# Editing a minibinder against a Sphingomonadaceae excisionase

The target was an excisionase family DNA binding protein from Sphingomonadaceae. Its site combined a helical surface with neighbouring strands and loops.

Target sequence: MLKQKEHHMTPMTVSIAETIRATSLSQATIYRMIGRGEIETVKVGGRRLVKMASLRQLIGDGAEAQ

Starting minibinder, 81 residues: SLPTKEDIKNLLREIRSLGKKIEEKLPGKEDEDLDAALGAANEVEKGKMDLEEAEEILKIILDDVKDMLEDVEEEEEEEEQ

This is the structural model for those sequences.
Amino acid sequence: MLKQKEHHMTPMTVSIAETIRATSLSQATIYRMIGRGEIETVKVGGRRLVKMASLRQLIGDGAEAQ
Amino acid sequence: SLPTKEDIKNLLREIRSLGKKIEEKLPGKEDEDLDAALGAANEVEKGKMDLEEAEEILKIILDDVKDMLEDVEEEEEEEEQ
């Protein structure tokens, strides 16, 4: 029985492009979800980034990475 | 009031114009926003997205492009002073 310990370098935010790759959802779907508040984002230096915790909740996991 | 096809075209035109300004100042910084905008417009053309949804998405993208351009222009002014 193994416990998987993640390295503490889990990213806090990811790009929209990475979000698309990670979820296999369409780009339009990601933007719809952002607009509805179903995915949380922040802007850093004018760049929109998706909060990793929000993605984990969306997938139905609910588990914290940290 | 519901958006029209011309409203969508105007949003796309503005996003393209601002994206071009960003590309002139910092090449390669603003590729994803234009692709997303064109994707939404394409879905409207195919009847897969209504105009209200497309407007919502394009306004988010436009806001992002405006913020990016403002950030790039602010950095450029600081360097020249």
């Amino acid at each position: 029985m193994l416990k998987q310990k993640e390295h503490h370098m889990t990213p806090m935010t990811v790009s929209i492009a990475e979000t698309i790759r990670a979820t296999s959802l369409s780009q339009a779907t990601i933007y719809r979800m952002i607009g509805r508040g179903e995915i949380e984002t922040v802007k850093v230096g004018g760049r929109r980034l998706v909060k990793m915790a929000s993605l984990r909740q969306l997938i139905g996991d609910g588990a914290e990475a940290q | 009031s519901l958006p029209t096809k011309e409203d969508i075209k105007n949003l796309l035109r503005e996003i393209r114009s601002l994206g071009k300004k960003i590309e002139e100042k910092l090449p390669g910084k603003e590729d994803e926003d234009l692709d997303a905008a064109l994707g939404a417009a394409n879905e409207v053309e195919k009847g897969k997205m209504d105009l209200e949804e497309a407007e919502e998405i394009l306004k988010i993208i436009l806001d992002d492009v405006k913020d990016m351009l403002e950030d790039v222009e602010e950095e450029e002014e600081e360097e020249e002073q």

On the target, the helical surface included Gln27, Ala28, Tyr31, Arg32, Ile34, Gly35 and Arg36, while the strands carried the positively charged Lys43, Arg47 and Arg48. The binder faced them with helices 2 and 3. Each round edited the best binder so far, called the template, and was compared with it. All structures and binding effects here, however plausible, were computed rather than measured.

## Helix 3 and the target's helical surface

Round 1 examined Ile60 to Phe, in helix 3, and the result was a predicted gain in binding over the starting design. Isoleucine had rested against the target's Tyr31, whereas the phenyl ring reached its Ile34, Gly35 and Arg48. Glycine leaves backbone exposed, and a flat ring probably covered that surface better. Elsewhere, binder Asp31 and Glu32 formed salt bridges with target Arg47 and Arg21, respectively, and binder Lys29 no longer sat near the like charge of that Arg47. The variant became the template.

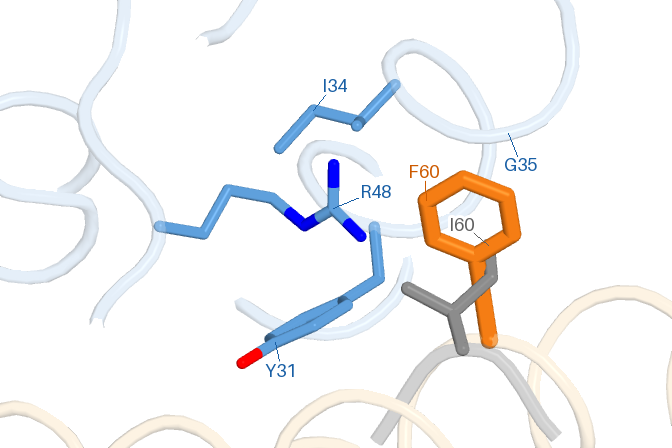
Binder Ile60 to Phe, with the old side chain gray, the new one orange, and target Tyr31, Ile34, Gly35 and Arg48 blue. Dashes in these pictures mark polar contacts in a single prediction; only those that persist from model to model count as bonds in the text.

Following Glu53 to Arg in helix 3, in round 2, predicted binding was reduced. Glutamate had formed a salt bridge with the target's Arg32. Arginine still lay against that residue but set positive charge beside positive charge, and the binder shifted on the target. Repulsion, added bulk or both may have been responsible, and the edit was dropped.

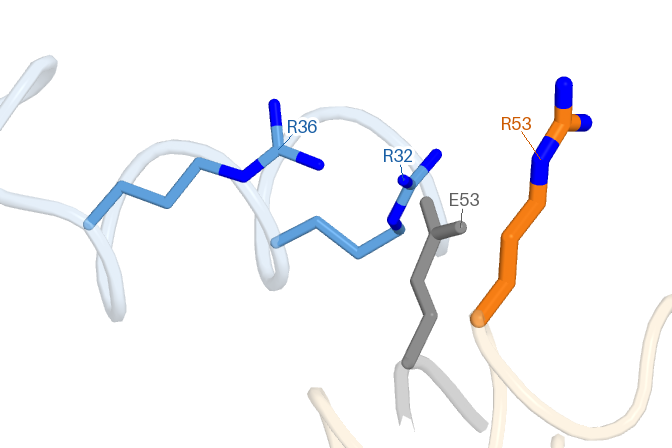
Binder Glu53 to Arg, with target Arg32 and Arg36.

For Phe60 to Trp, in round 3, the computed change in binding was an increase. The larger indole kept the contacts with target Ile34, Gly35 and Arg48 and also reached Tyr31, apparently spanning the surfaces that isoleucine and phenylalanine had covered separately. New hydrogen bonds joined binder Asp33 to the backbone of target Ala17, and binder Glu43 to target Ser26. Trp60 was carried forward.

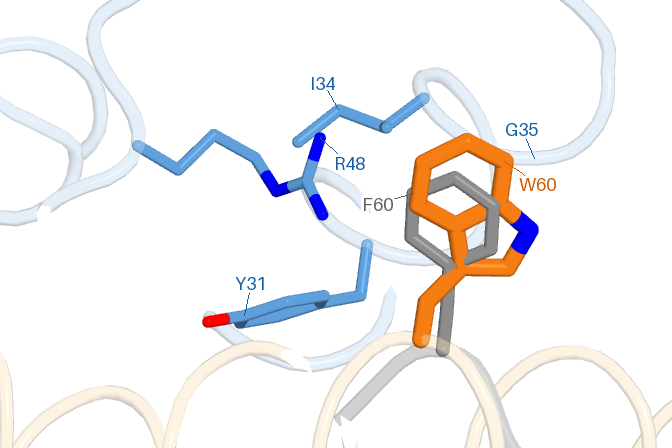
Binder Phe60 to Trp, with target Tyr31, Ile34, Gly35 and Arg48.

## Polar contacts near target Ser26 and Arg32

Round 4 tested Glu43 to Gln, in helix 2, and the prediction was about level with the template. Like glutamate, glutamine hydrogen-bonded to the target's Ser26 and to the backbone of its Gln27 and Ala28, and it added a bond to Gln27. Hydrogen bonding therefore seemed to matter more here than charge. The template kept Glu43.

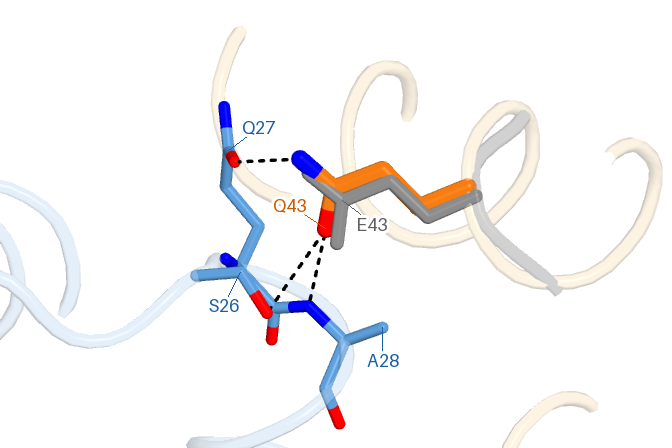
Binder Glu43 to Gln, with target Ser26, Gln27 and Ala28.

After Glu53 to Asp, in round 5, modelled binding was essentially unaltered. In this template, glutamate had formed salt bridges with target Arg32 and Arg36, while the shorter aspartate only grazed Arg36. Those bridges appeared dispensable, perhaps because exposed charge pairs gain little over their interactions with water. Glu53 stayed.

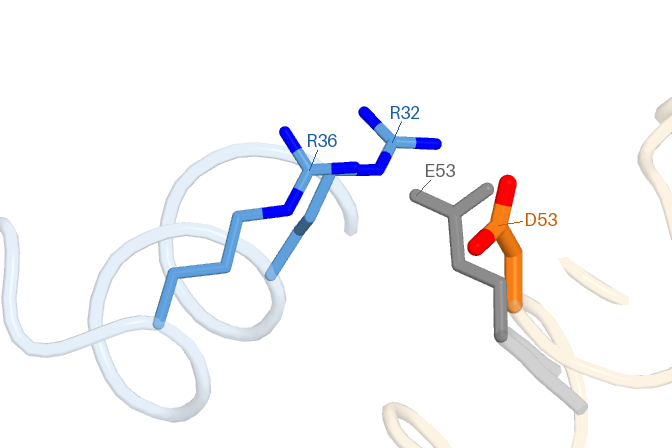
Binder Glu53 to Asp, with target Arg32 and Arg36.

## The surface around target Tyr31

Round 6 paired Leu2 to Pro with Trp60 to Phe, and the predicted effect on binding was a decrease. Position 2, in a binder loop, had no lasting target contact with either side chain. Phe60 touched the same target residues as tryptophan, this time including Tyr31, but binder Asp33 lost its bond to the target's Ala17 backbone. Round 3 pointed to the smaller ring as the likely cause, although an effect of proline could not be excluded. Neither edit was kept.

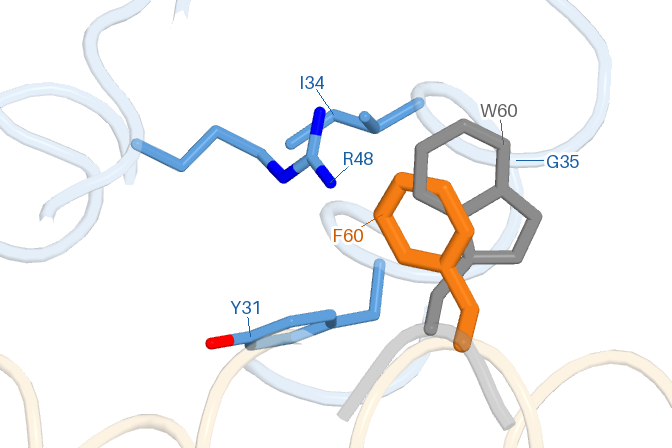
Binder Trp60 to Phe, with target Tyr31, Ile34, Gly35 and Arg48.

Round 7 examined Ile61 to Trp, in helix 3, and gave a large predicted loss relative to the template. Isoleucine had sat against the target's Tyr31. With tryptophan, the binder could not be placed reliably, so there were no new contacts to interpret. The indole may simply have been too big for the space, and it was discarded.

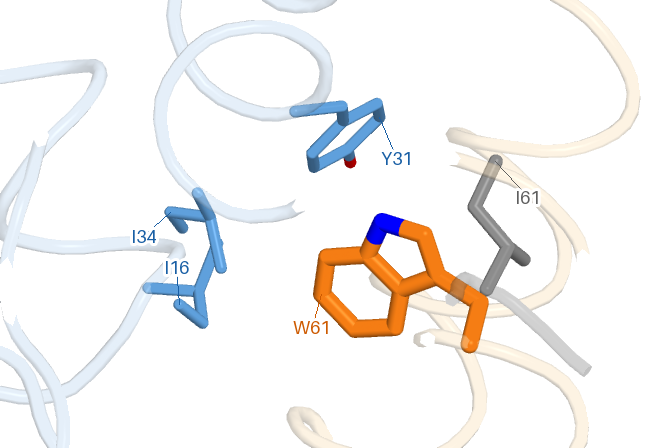
Binder Ile61 to Trp, with target Ile16, Tyr31 and Ile34.

## Acidic positions around the interface

With Asp35 to Glu in helix 2, in round 8, predicted binding was about the same. Aspartate had only brushed the target's Gln27, and glutamate found no consistent partner, which suggested a peripheral position. The template was unchanged.

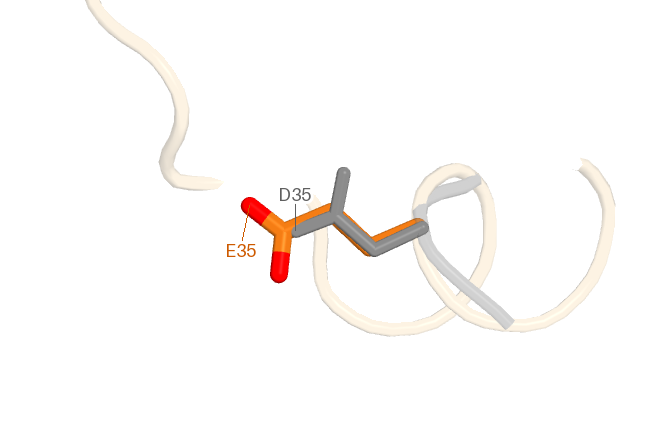
Binder Asp35 to Glu, with no target residue near enough to be drawn.

Round 9 combined Asp31 to Glu, in a loop, with Asp33 to Arg, in helix 2, and computed binding fell sharply. Position 31 lost its salt bridge with target Arg47, although binder Glu30 picked one up. Position 33 gave up its hydrogen bond to the target's Ala17 backbone and brought a positive charge against that same Arg47. This patch probably preferred acidic partners, but the two edits could not be separated. Both were dropped.

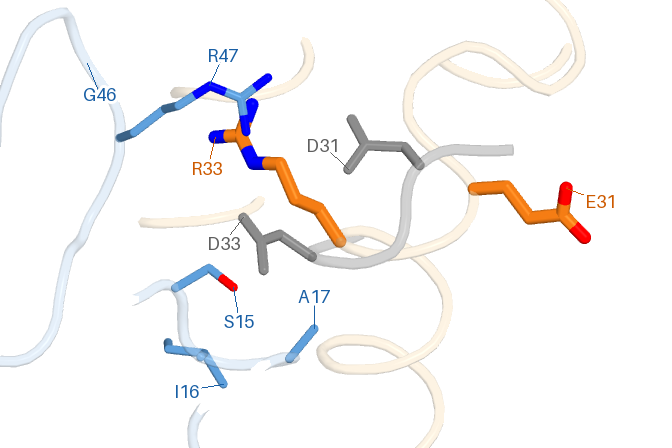
Binder Asp33 to Arg and Asp31 to Glu, with target Ser15, Ile16, Ala17, Gly46 and Arg47.

Round 10 tested Glu53 to Trp, and the result was a loss in predicted binding. The indole lay against target Arg32 and Arg36 in place of glutamate's salt bridges. Aspartate had given up those bridges at no clear cost, so bulk or the loss of negative charge near the arginines was a likelier explanation. Either would also fit round 2. Glu53 was retained.

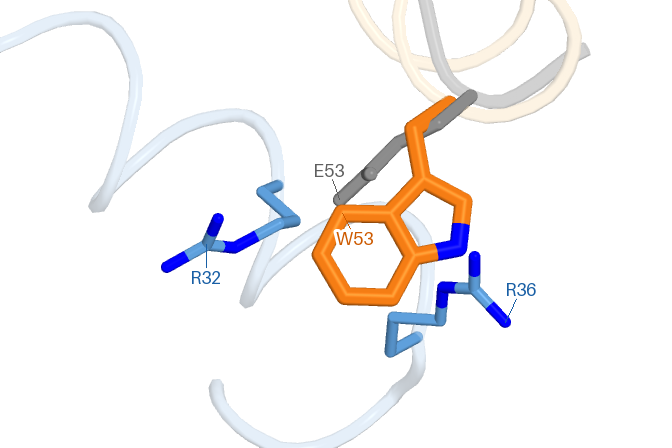
Binder Glu53 to Trp, with target Arg32 and Arg36.

## The contact face of helices 2 and 3

Following Ala37 to Ile in helix 2 and Ile61 to Ala in helix 3, in round 11, modelled binding was little changed. Position 37 stayed in glancing contact with the target's Tyr31, while position 61 drew back to a similarly light touch. Binder Ile57 gained contact with target Ala28. Added bulk on one helix may have offset its removal from the other, or each edit may have been neutral. The pair was not adopted.

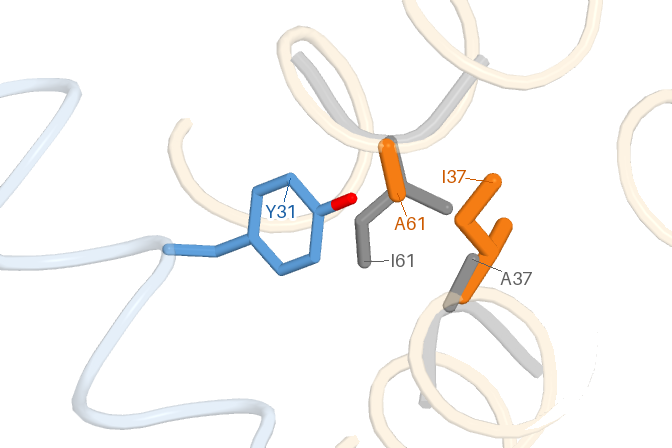
Binder Ile61 to Ala and Ala37 to Ile, with target Tyr31.

For Asp64 to Asn in helix 3, in round 12, the predicted change in binding was a decrease. Asparagine preserved the hydrogen bond to target Tyr31 but lost the salt bridges with target Lys43 and Arg48, as did the neighbouring binder Asp63. Because asparagine and aspartate have nearly the same shape, the missing charge was the probable cause. Asp64 stayed.

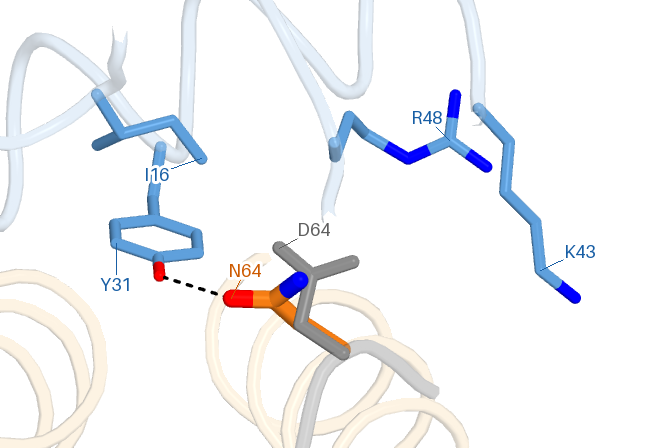
Binder Asp64 to Asn, with target Ile16, Tyr31, Lys43 and Arg48.

Round 13 examined Glu32 to Gly with Ala40 to Arg, both in helix 2, and the prediction was a large loss. Glycine removed the salt bridge with target Arg21 and may have loosened the helix. Ala40 had fitted against target Gln27 and Tyr31, whereas the long arginine approached the like charge of target Arg32. Binder Glu43 also lost its bonds to target Ser26 and the Gln27 backbone. Either edit could have done the damage, and neither was kept.

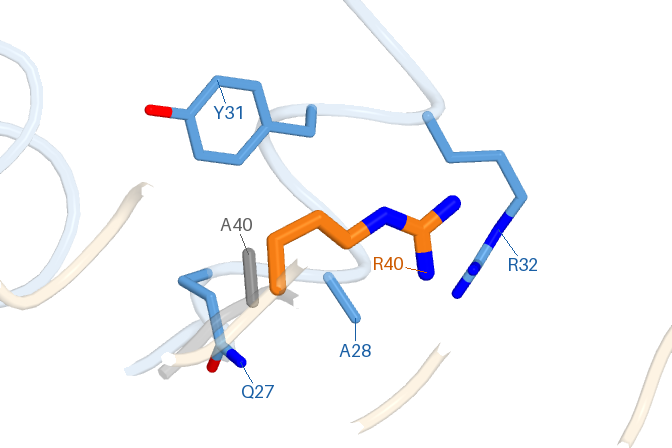
Binder Ala40 to Arg, with target Gln27, Ala28, Tyr31 and Arg32.

After Ala37 to Asn, in round 14, computed binding was greatly reduced. Alanine had scarcely reached the target's Tyr31, and asparagine hydrogen-bonded to it. However, binder Asp64 no longer nestled against that ring, and binder Asp33 lost its bond to the target's Ala17 backbone. These shifts did not fully explain so large a drop, though burying a polar amide may have cost more than the new bond returned. Ala37 remained.

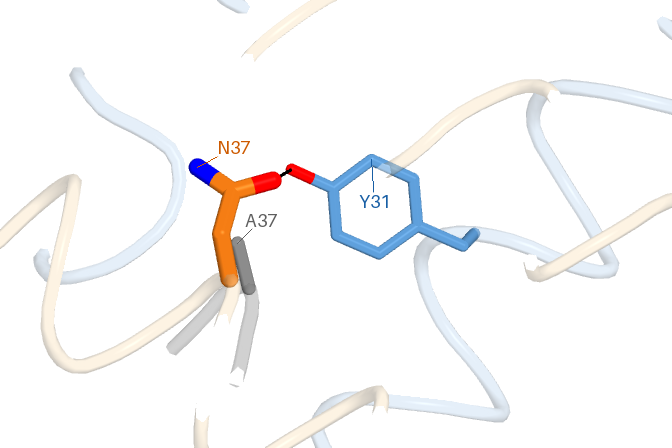
Binder Ala37 to Asn, with target Tyr31.

Round 15 joined Glu56 to Ile with Ile61 to Ala, both in helix 3, and the predicted effect on binding was an increase. Glutamate had only skimmed the target's Gly35, while isoleucine settled against its Gly35 and Arg36. Ala61 still contacted target Tyr31, binder Ala37 closed against the same ring, and binder Ile57 met target Ala28. Extra nonpolar cover and a closer fit around the tyrosine were both plausible contributors, but neither edit was tested alone. Both entered the template.

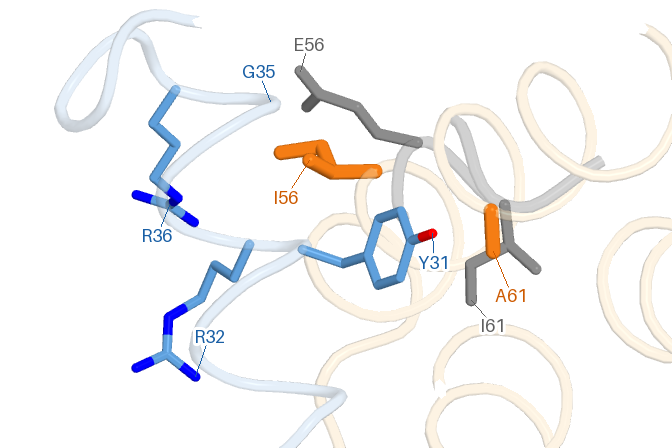
Binder Glu56 to Ile and Ile61 to Ala, with target Tyr31, Arg32, Gly35 and Arg36.

## Where target Tyr31 meets the basic strands

Round 16 tested Asp64 to His, and the result was a predicted loss against the new template. Histidine hydrogen-bonded to target Tyr31 and touched target Ile16 and Arg48, but it did not reproduce aspartate's salt bridges. Binder Ala37 and Trp60 also lost their close contact with the tyrosine. As with asparagine, a hydrogen bond seemed insufficient without the negative charge. The edit was dropped.

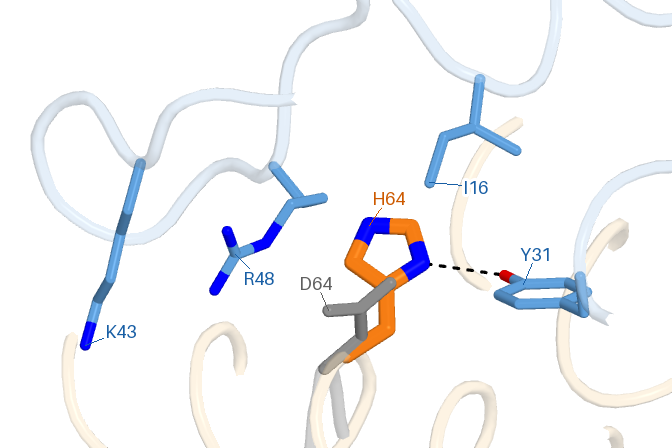
Binder Asp64 to His, with target Ile16, Tyr31, Lys43 and Arg48.

Following Ala40 to Val and Asp64 to Asn, in round 17, predicted binding was much weaker. Asn64 hydrogen-bonded to target Tyr31 and Arg48 but formed no salt bridges. Valine touched target Gln27, Ala28 and Tyr31 as alanine had, yet binder Ala37 left the tyrosine and binder Glu43 lost its bonds to target Ser26 and the Gln27 backbone. The drop exceeded that for Asn64 alone, hinting that valine wedged helix 2 outward, although the templates differed. Neither edit was adopted.

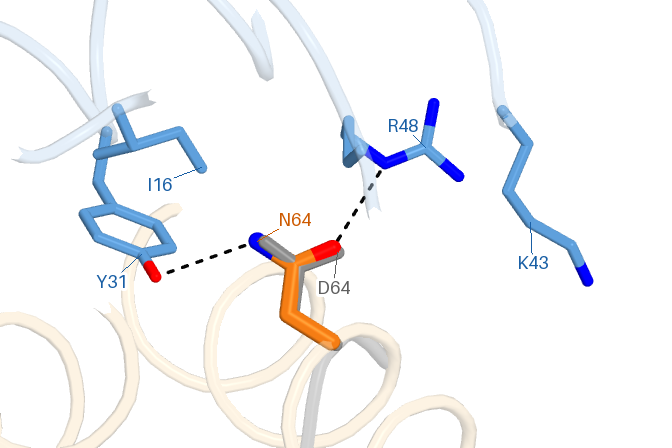
Binder Asp64 to Asn, with target Ile16, Tyr31, Lys43 and Arg48.

## The whole interface

The best design came from round 15 and carried Glu56 to Ile, Ile60 to Trp and Ile61 to Ala. Its predicted binding was far better than that of the starting design, and its interface was modelled with confidence.

Final sequence: SLPTKEDIKNLLREIRSLGKKIEEKLPGKEDEDLDAALGAANEVEKGKMDLEEAEIILKWALDDVKDMLEDVEEEEEEEEQ

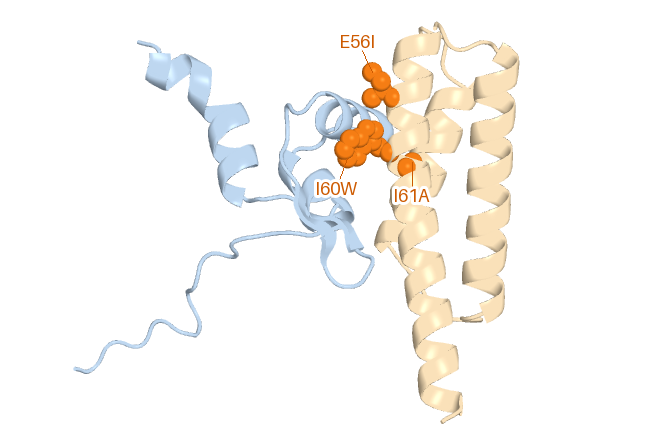
The final complex, with the target pale blue, the binder pale orange and the side chains that differ from the start as orange spheres.

The predictions favored a snug nonpolar centre on the binder. Position 60 did best with a broad aromatic, tryptophan ahead of phenylalanine and isoleucine, lying across target Tyr31, Ile34, Gly35 and Arg48. Binder Ile56 and Ile57 extended that surface, while alanines at 37, 40 and 61 surrounded the target's tyrosine.

Around this centre they favored acidic side chains, most clearly binder Asp64 facing target Lys43 and Arg48, with binder Asp63 and Asp67 alongside. The binder's acidic stretch from 31 to 33 met target Arg47 and Arg21. Binder position 43 accepted glutamate or glutamine for hydrogen bonding, and position 53 accepted either acid.

They disfavored, on the binder, tryptophan at 61, asparagine at 37, arginine or tryptophan at 53, and loss of the charge at 64. On the less direct evidence of paired edits, they also argued against enlarging Ala40 or removing the acids at 32 and 33.